Student: Which surface does this minibinder cover on the FaeA-like protein from Yersiniaceae?

The target sequence is: MEVLSPKKKEIRQLKQRLLYALLTLSPPLTQENELPPQHEWLSTRQLAEYINEGVYRARNLLLEMVANGDAIVSHGSVKNSLRWYPVATEQQRMVAARRKNGARTF

The starting binder is: SMTIEEAYKKVDELVKKYPDFNEVKDLKYLIYDILDEVKPEGEELEKIINMLEKFAIENRKELPKMSEEELLKRYKEFYEEIKKALQ

Predicted starting complex, target first:
């Protein structure tokens, strides 16, 4: 049992890192607050590389995030990949952007 | 006969024998998903481990070269191949 107890924590941390990547790397909403074209959304491979995992694991984690309401996915493959976009408030995007830009503290 | 815990350990060992590519890491999680779905026992576990090793040996150089869609299709085919072999 304890051999498997860290698994839930690891999955949570990977999903947090995926959400951070989605919030910081995804194209912004248009000026009309509409979703950008899906071919500009992040691919599964881009997100997998960000968390240093394979495409299979990243895809499964992202699908769980969609089920939980944290992300949305393209209807089908776009440029040979499912495409992913965060479901986030403007405040969550601003906080993520500040952490990306402010990480230079020593 | 092999237990499920021993199968998990053998999967981990097998993946470590191959280059540190993220595509090879996926094989571990693919097999974990199969084990959870099929719930194989004894000789079925050994068969899965043998199929994994053969797949890794035959494909390790090509997996990193595949596009995302090709890779997932190849993994799905392998997944289904294992399930079919256990029927």
């Amino acid at each position: 049992m304890e051999v498997l107890s860290p698994k839930k924590k690891e999955i949570r941390q990977l999903k947090q890192r995926l959400l951070y990547a989605l919030l910081t790397l995804s194209p912004p909403l248009t000026q009309e607050n509409e979703l950008p074209p899906q071919h500009e959304w992040l691919s599964t491979r881009q997100l997998a590389e960000y968390i240093n995992e394979g495409v299979y694991r990243a895809r499964n984690l992202l699908l769980e995030m969609v089920a939980n309401g944290d992300a949305i996915v393209s209807h089908g493959s776009v440029k040979n990949s499912l495409r992913w976009y965060p479901v986030a408030t403007e405040q969550q995007r601003m906080v993520a952007a500040r952490r990306k830009n402010g990480a230079r503290t020593f | 006969s092999m237990t499920i815990e021993e199968a998990y350990k053998k999967v981990d060992e097998l993946v470590k024998k191959y280059p540190d590519f993220n595509e090879v890491k996926d094989l571990k999680y693919l097999i974990y998903d199969i084990l959870d779905e099929v719930k194989p026992e004894g000789e079925e576990l050994e068969k899965i481990i043998n199929m994994l090793e053969k797949f890794a040996i035959e494909n390790r150089k090509e997996l990193p070269k595949m596009s995302e869609e090709e890779l997932l299709k190849r993994y799905k085919e392998f997944y289904e191949e294992i399930k079919k072999a256990l029927q």

Tutor: Mainly the target's stretch from Asn52 to Asn60, together with Thr44, Arg45 and a loop from Ser77 to Leu82. The binder meets it with its second and fourth helices. All structures and binding effects here come from computation rather than measurement. Each variant is compared with its parent, the best design so far.

Student: Tighter or looser binding after p.Asp26Ser + p.Glu68Val in the binder?

Tutor: Much looser, by prediction. In the parent, binder Asp26 hydrogen-bonds to the backbone of target Val55, Tyr56 and Arg57, while binder Glu68 bonds to target Thr44, Ser81 and the Arg45 backbone. The variant cannot be placed reliably. Serine is shorter and valine's side chain cannot hydrogen-bond, so both sites probably suffer.

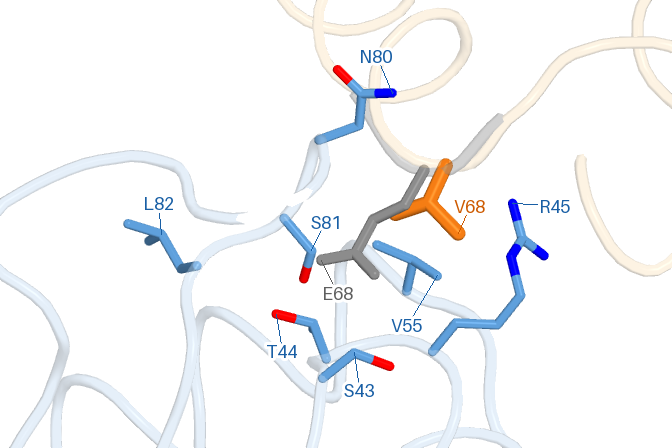
Binder p.Glu68Val, laid onto the parent's pose near target Thr44, Arg45 and Ser81, with the old side chain gray, the new one orange and target residues blue. Only one of the repeated predictions is pictured each time, with dashes for its possible hydrogen bonds; the text counts only contacts that most of the models share.

Student: What is the net effect of p.Leu30Arg + p.Asp33Tyr?

Tutor: A net loss in predicted binding. Binder Arg30 rests against target Tyr56 as leucine does and adds a hydrogen bond, but binder Tyr33 gives up aspartate's bond to that residue. Binder Tyr29 also slips off the target's ring, so the swaps may disturb the fit around it.

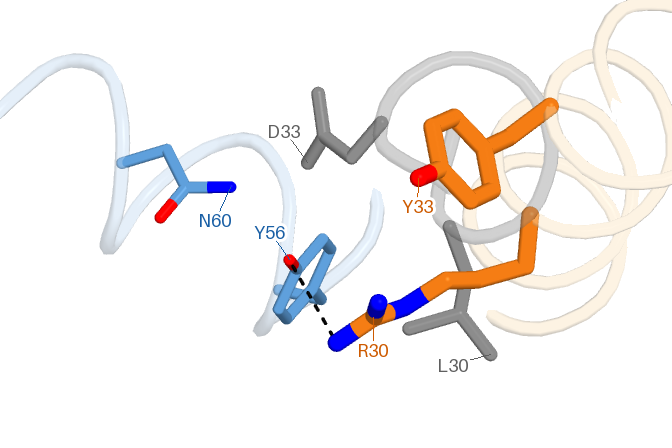
Binder p.Leu30Arg + p.Asp33Tyr beside target Tyr56 and Asn60.

Student: Does p.Asn22Asp + p.Leu30Pro bind more tightly or more loosely than the parent?

Tutor: Far more loosely, the prediction says, and with no dependable placement. Binder Asn22 normally bonds to the backbone of target Glu53, whose charge could repel an aspartate. Proline replaces a leucine lying against target Tyr56 and probably distorts the binder's second helix. Either could be responsible.

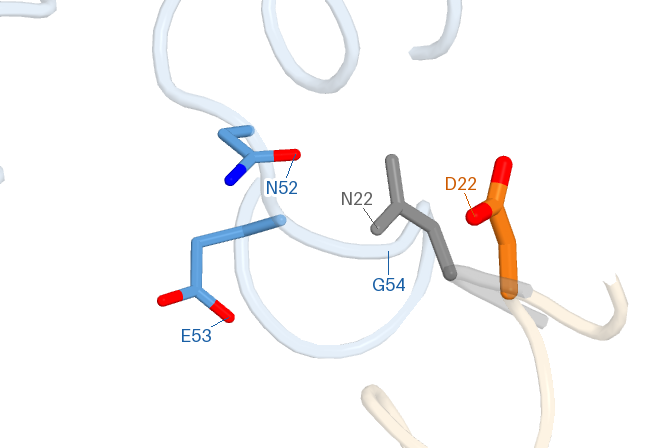
Binder p.Asn22Asp beside target Asn52, Glu53 and Gly54.

Student: Say whether p.Lys25Arg + p.Leu72Ala hurts or helps.

Tutor: It hurts modelled binding badly. In the parent, binder Lys25 bonds to the backbone of target Asn52, and binder Leu72 nestles against target Val55, Tyr56 and Arg59. The variant's contacts are too uncertain to read. Arginine keeps the charge, so the lost hydrophobic bulk is the likelier cause, though unproven.

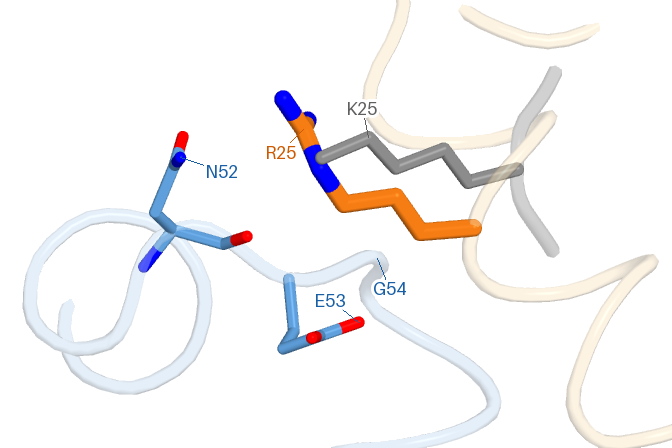
Binder p.Lys25Arg near target Asn52, Glu53 and Gly54.

Student: Gain, loss or no change from p.Asp26Leu + p.Tyr29Gln?

Tutor: A large predicted loss, with no convincing bound arrangement. Leucine cannot make binder Asp26's hydrogen bonds to the target backbone, and glutamine lacks the ring that binder Tyr29 lays against target Tyr56 and Arg57. Both plausibly contribute.

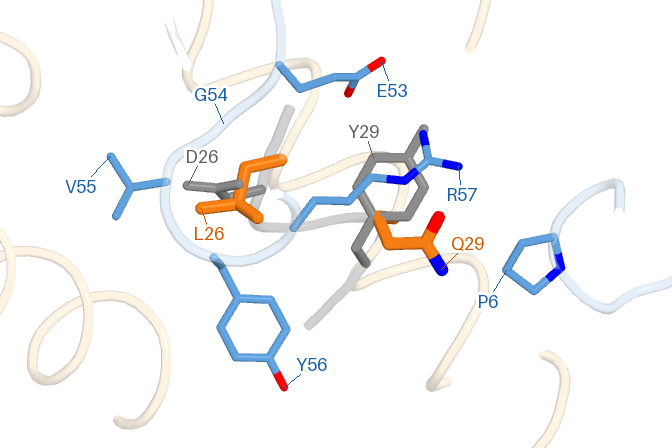
Binder p.Asp26Leu + p.Tyr29Gln beside target Gly54, Val55, Tyr56 and Arg57.

Student: Tighter or looser after p.Lys25Phe?

Tutor: Looser, as computed. Binder Lys25's bond to the backbone of target Asn52 disappears, and phenylalanine only grazes that loop. Binder Asn22 also loses its bond to the backbone of target Glu53. This polar edge seems to offer an aromatic ring little.

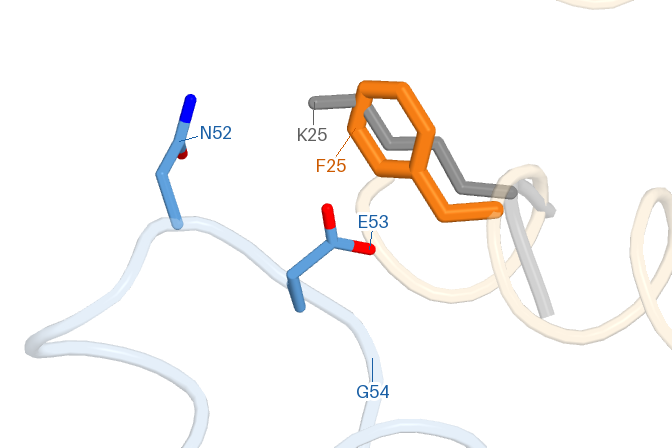
Binder p.Lys25Phe beside target Asn52, Glu53 and Gly54.

Student: What is the net effect of p.Tyr32Glu?

Tutor: A net gain in predicted binding, so this becomes the parent. Neither side chain at binder position 32 touches the target steadily, and binder Asn22 and Asp33 actually lose hydrogen bonds to target Glu53 and Tyr56. The contacts do not explain the gain.

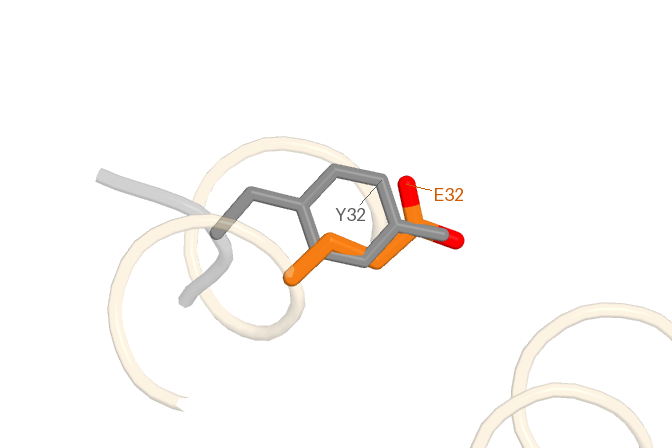
Binder p.Tyr32Glu, with no target residue close enough to draw.

Student: Does p.Glu23Asp + p.Leu72Glu bind more tightly or more loosely than that parent?

Tutor: Much more loosely in the prediction, which settles on no clear complex. Shortening binder Glu23 may strain its salt bridge to target Arg45. Glutamate at binder position 72 puts a charge where leucine lies against target Tyr56 and Arg59, probably a poor trade despite the nearby arginine.

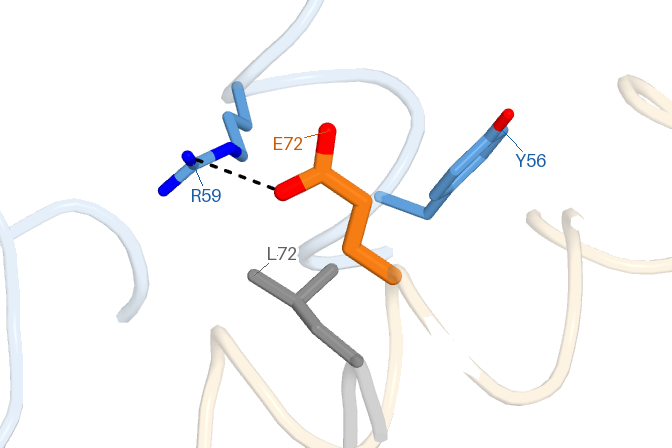
Binder p.Leu72Glu beside target Tyr56 and Arg59.

Student: Does p.Tyr29Trp + p.Glu69Leu hurt or help?

Tutor: It hurts predicted binding. Binder Trp29 keeps tyrosine's contacts with target Tyr56 and Arg57 and also reaches Asn60. Binder Leu69, however, merely brushes target Ser77, to which glutamate hydrogen-bonds. That loss may outweigh the extra packing, or the larger ring may itself fit less well.

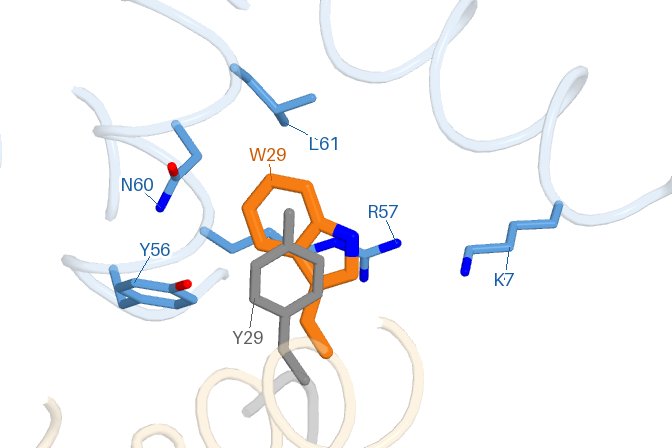
Binder p.Tyr29Trp near target Tyr56, Arg57 and Asn60.

Student: Gain, loss or no change from p.Leu30Val + p.Leu72Met?

Tutor: A computed gain, and both swaps carry forward. Like the leucines they replace, binder Val30 touches target Tyr56 and binder Met72 touches target Tyr56 and Arg59. Elsewhere, binder Asn22 and Asp33 recover their hydrogen bonds, and binder Lys25 forms a salt bridge with target Glu53. The reshaped hydrophobic pair may let the helices seat better.

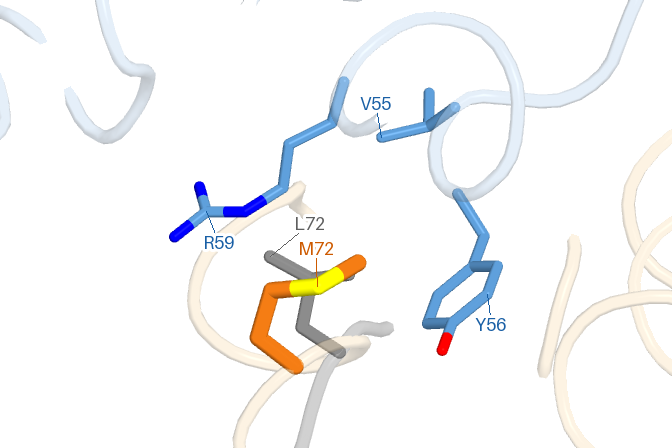
Binder p.Leu72Met beside target Val55, Tyr56 and Arg59.

Student: Tighter or looser after p.Val11Ala + p.Asp33Asn?

Tutor: Neither, really, by prediction, so the parent stays. Binder position 11 has no steady target contact either way. Binder Asp33 bonds to target Tyr56 and Asn60, whereas asparagine only skims Tyr56. Among other shifts, binder Lys25 loses its salt bridge while binder Asp36 gains one with target Lys7, so the changes may cancel.

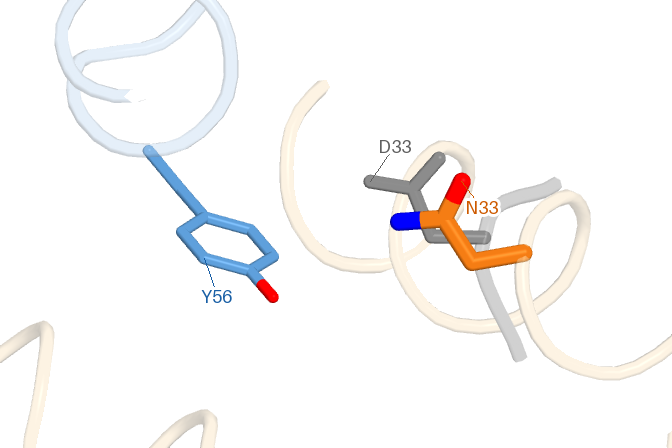
Binder p.Asp33Asn beside target Tyr56, with the parent laid onto the variant's pose.

Student: What is the net effect of p.Val38Gln?

Tutor: A large net loss in modelled binding. Neither residue at binder position 38 holds a target contact, and binder Glu68 parting from target Leu82 hardly explains so much. Valine may support the binder's own fold.

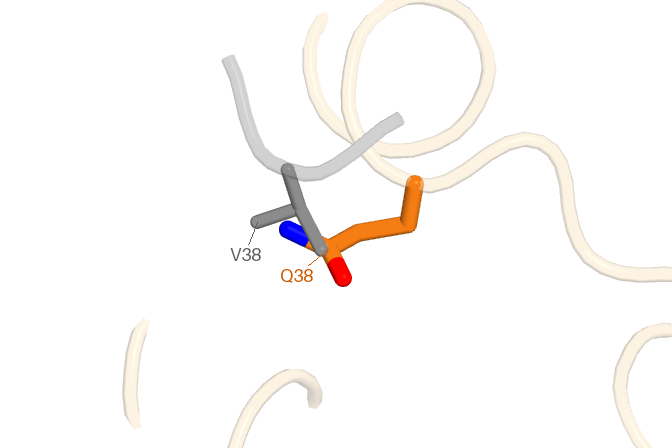
Binder p.Val38Gln, with no target residue near enough to show.

Student: Does p.Ile48Val + p.Tyr79Lys bind more tightly or more loosely?

Tutor: More tightly, as predicted, and it becomes the parent. Neither binder position engages the target steadily before or after, so the contacts leave this unexplained, and neither swap can take sole credit.

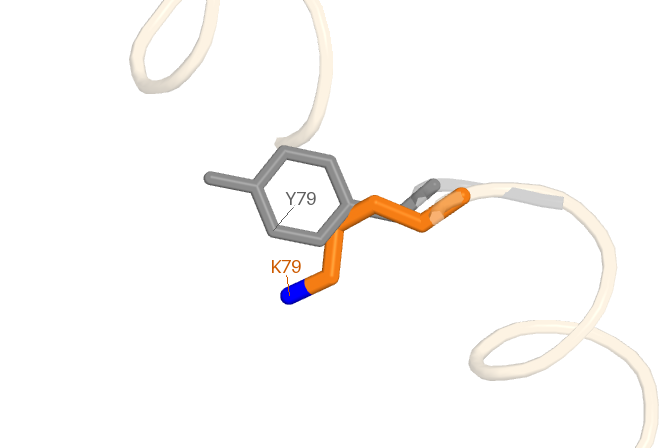
Binder p.Tyr79Lys, with no target residue within drawing range.

Student: Say whether p.Glu68Asp + p.Met72Phe hurts or helps.

Tutor: It hurts computed binding. Binder Glu68 bonds to target Thr44, Ser81 and the Leu82 backbone, and forms a salt bridge with target Arg59. Aspartate keeps only Ser81 of these and turns to target Arg45. Binder Phe72 touches the same residues as methionine. The acid's shorter reach is a plausible cause, though the rigid ring may contribute.

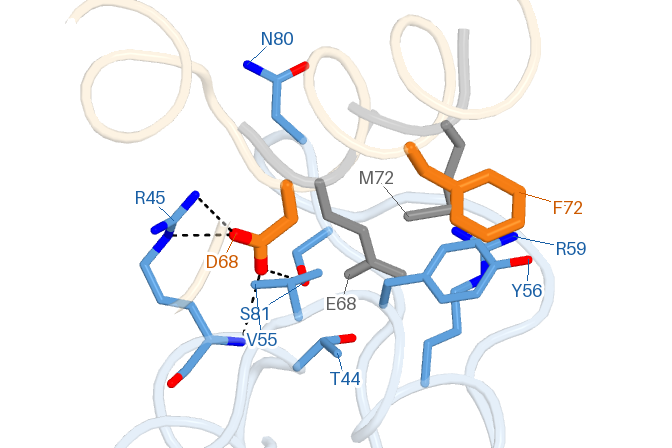
Binder p.Glu68Asp + p.Met72Phe among target Thr44, Arg45, Tyr56, Arg59 and Ser81.

Student: Gain, loss or no change from p.Tyr29Asp + p.Pro64Trp?

Tutor: A large predicted loss. Binder Asp29 still touches target Tyr56 and Arg57, but loses tyrosine's hydrogen bond to Arg57 and brings negative charge near target Glu53. Repulsion may be why binder Asn22 and Lys25 lose their bonds to that glutamate. Binder Pro64 only grazes target Arg45, and tryptophan finds no lasting contact.

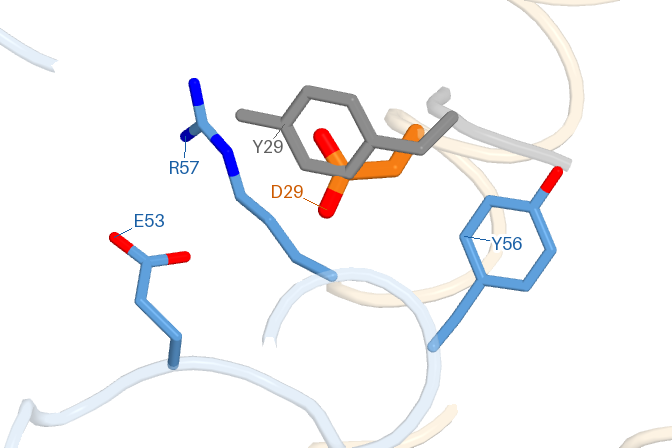
Binder p.Tyr29Asp near target Glu53, Tyr56 and Arg57.

Student: Tighter or looser after p.Asp26Asn + p.Pro64Glu?

Tutor: Far looser, as modelled. Binder Asn26 keeps aspartate's bonds to the backbone of target Tyr56 and Arg57 but not Val55, which binder Glu23 picks up. Binder Lys25 loses its salt bridge, and binder Glu64 has no steady target partner. Backbone NH groups at the start of a helix generally favor a negative charge, which may explain this, although losing the proline could also matter.

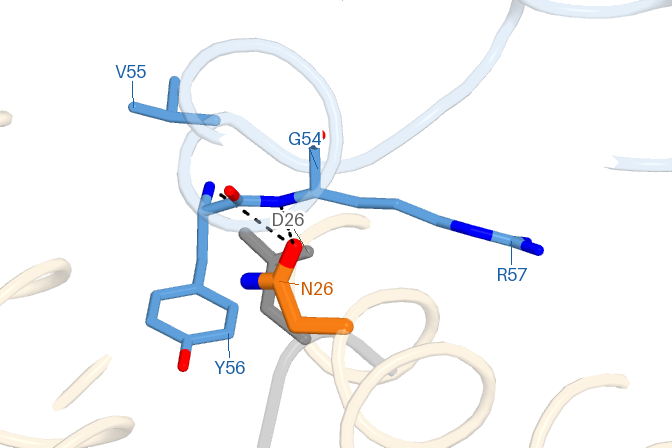
Binder p.Asp26Asn beside target Gly54, Val55, Tyr56 and Arg57.

Student: Which design is best overall?

Tutor: The one carrying p.Leu30Val + p.Tyr32Glu + p.Ile48Val + p.Leu72Met + p.Tyr79Lys. It is predicted to bind far better than the starting binder, with a confidently modelled interface.

Its sequence is: SMTIEEAYKKVDELVKKYPDFNEVKDLKYVIEDILDEVKPEGEELEKVINMLEKFAIENRKELPKMSEEELMKRYKEFKEEIKKALQ

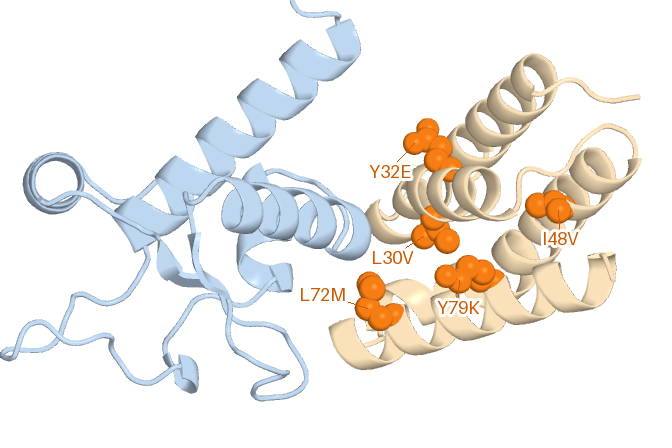
The whole final complex, with the target pale blue, the binder pale orange and side chains that differ from the start as orange spheres.

Student: What does this target want from a binder?

Tutor: The predictions favor hydrophobic packing around target Tyr56, supplied by binder Tyr29, Val30, Met72 and Tyr75. They also favor two well-placed acids: binder Asp26 against the backbone of target Val55 to Arg57, and binder Glu68 reaching target Thr44, Arg59 and Ser81. Around the edge they favor polar partners, with binder Asn22 and Lys25 at target Glu53, binder Glu23 at target Arg45, and binder Glu69 at target Ser77. Binder Asp33's hydrogen bonds look more dispensable.

In the binder, they disfavor replacing Asp26 or Glu68, even conservatively, as well as an acid at 29, proline at 30, phenylalanine at 25, and a tiny or acidic residue at 72. Most of that rests on paired swaps, so individual blame is inferred. Positions without target contacts matter too: predicted binding improves with glutamate at binder position 32 and falls sharply with glutamine at 38.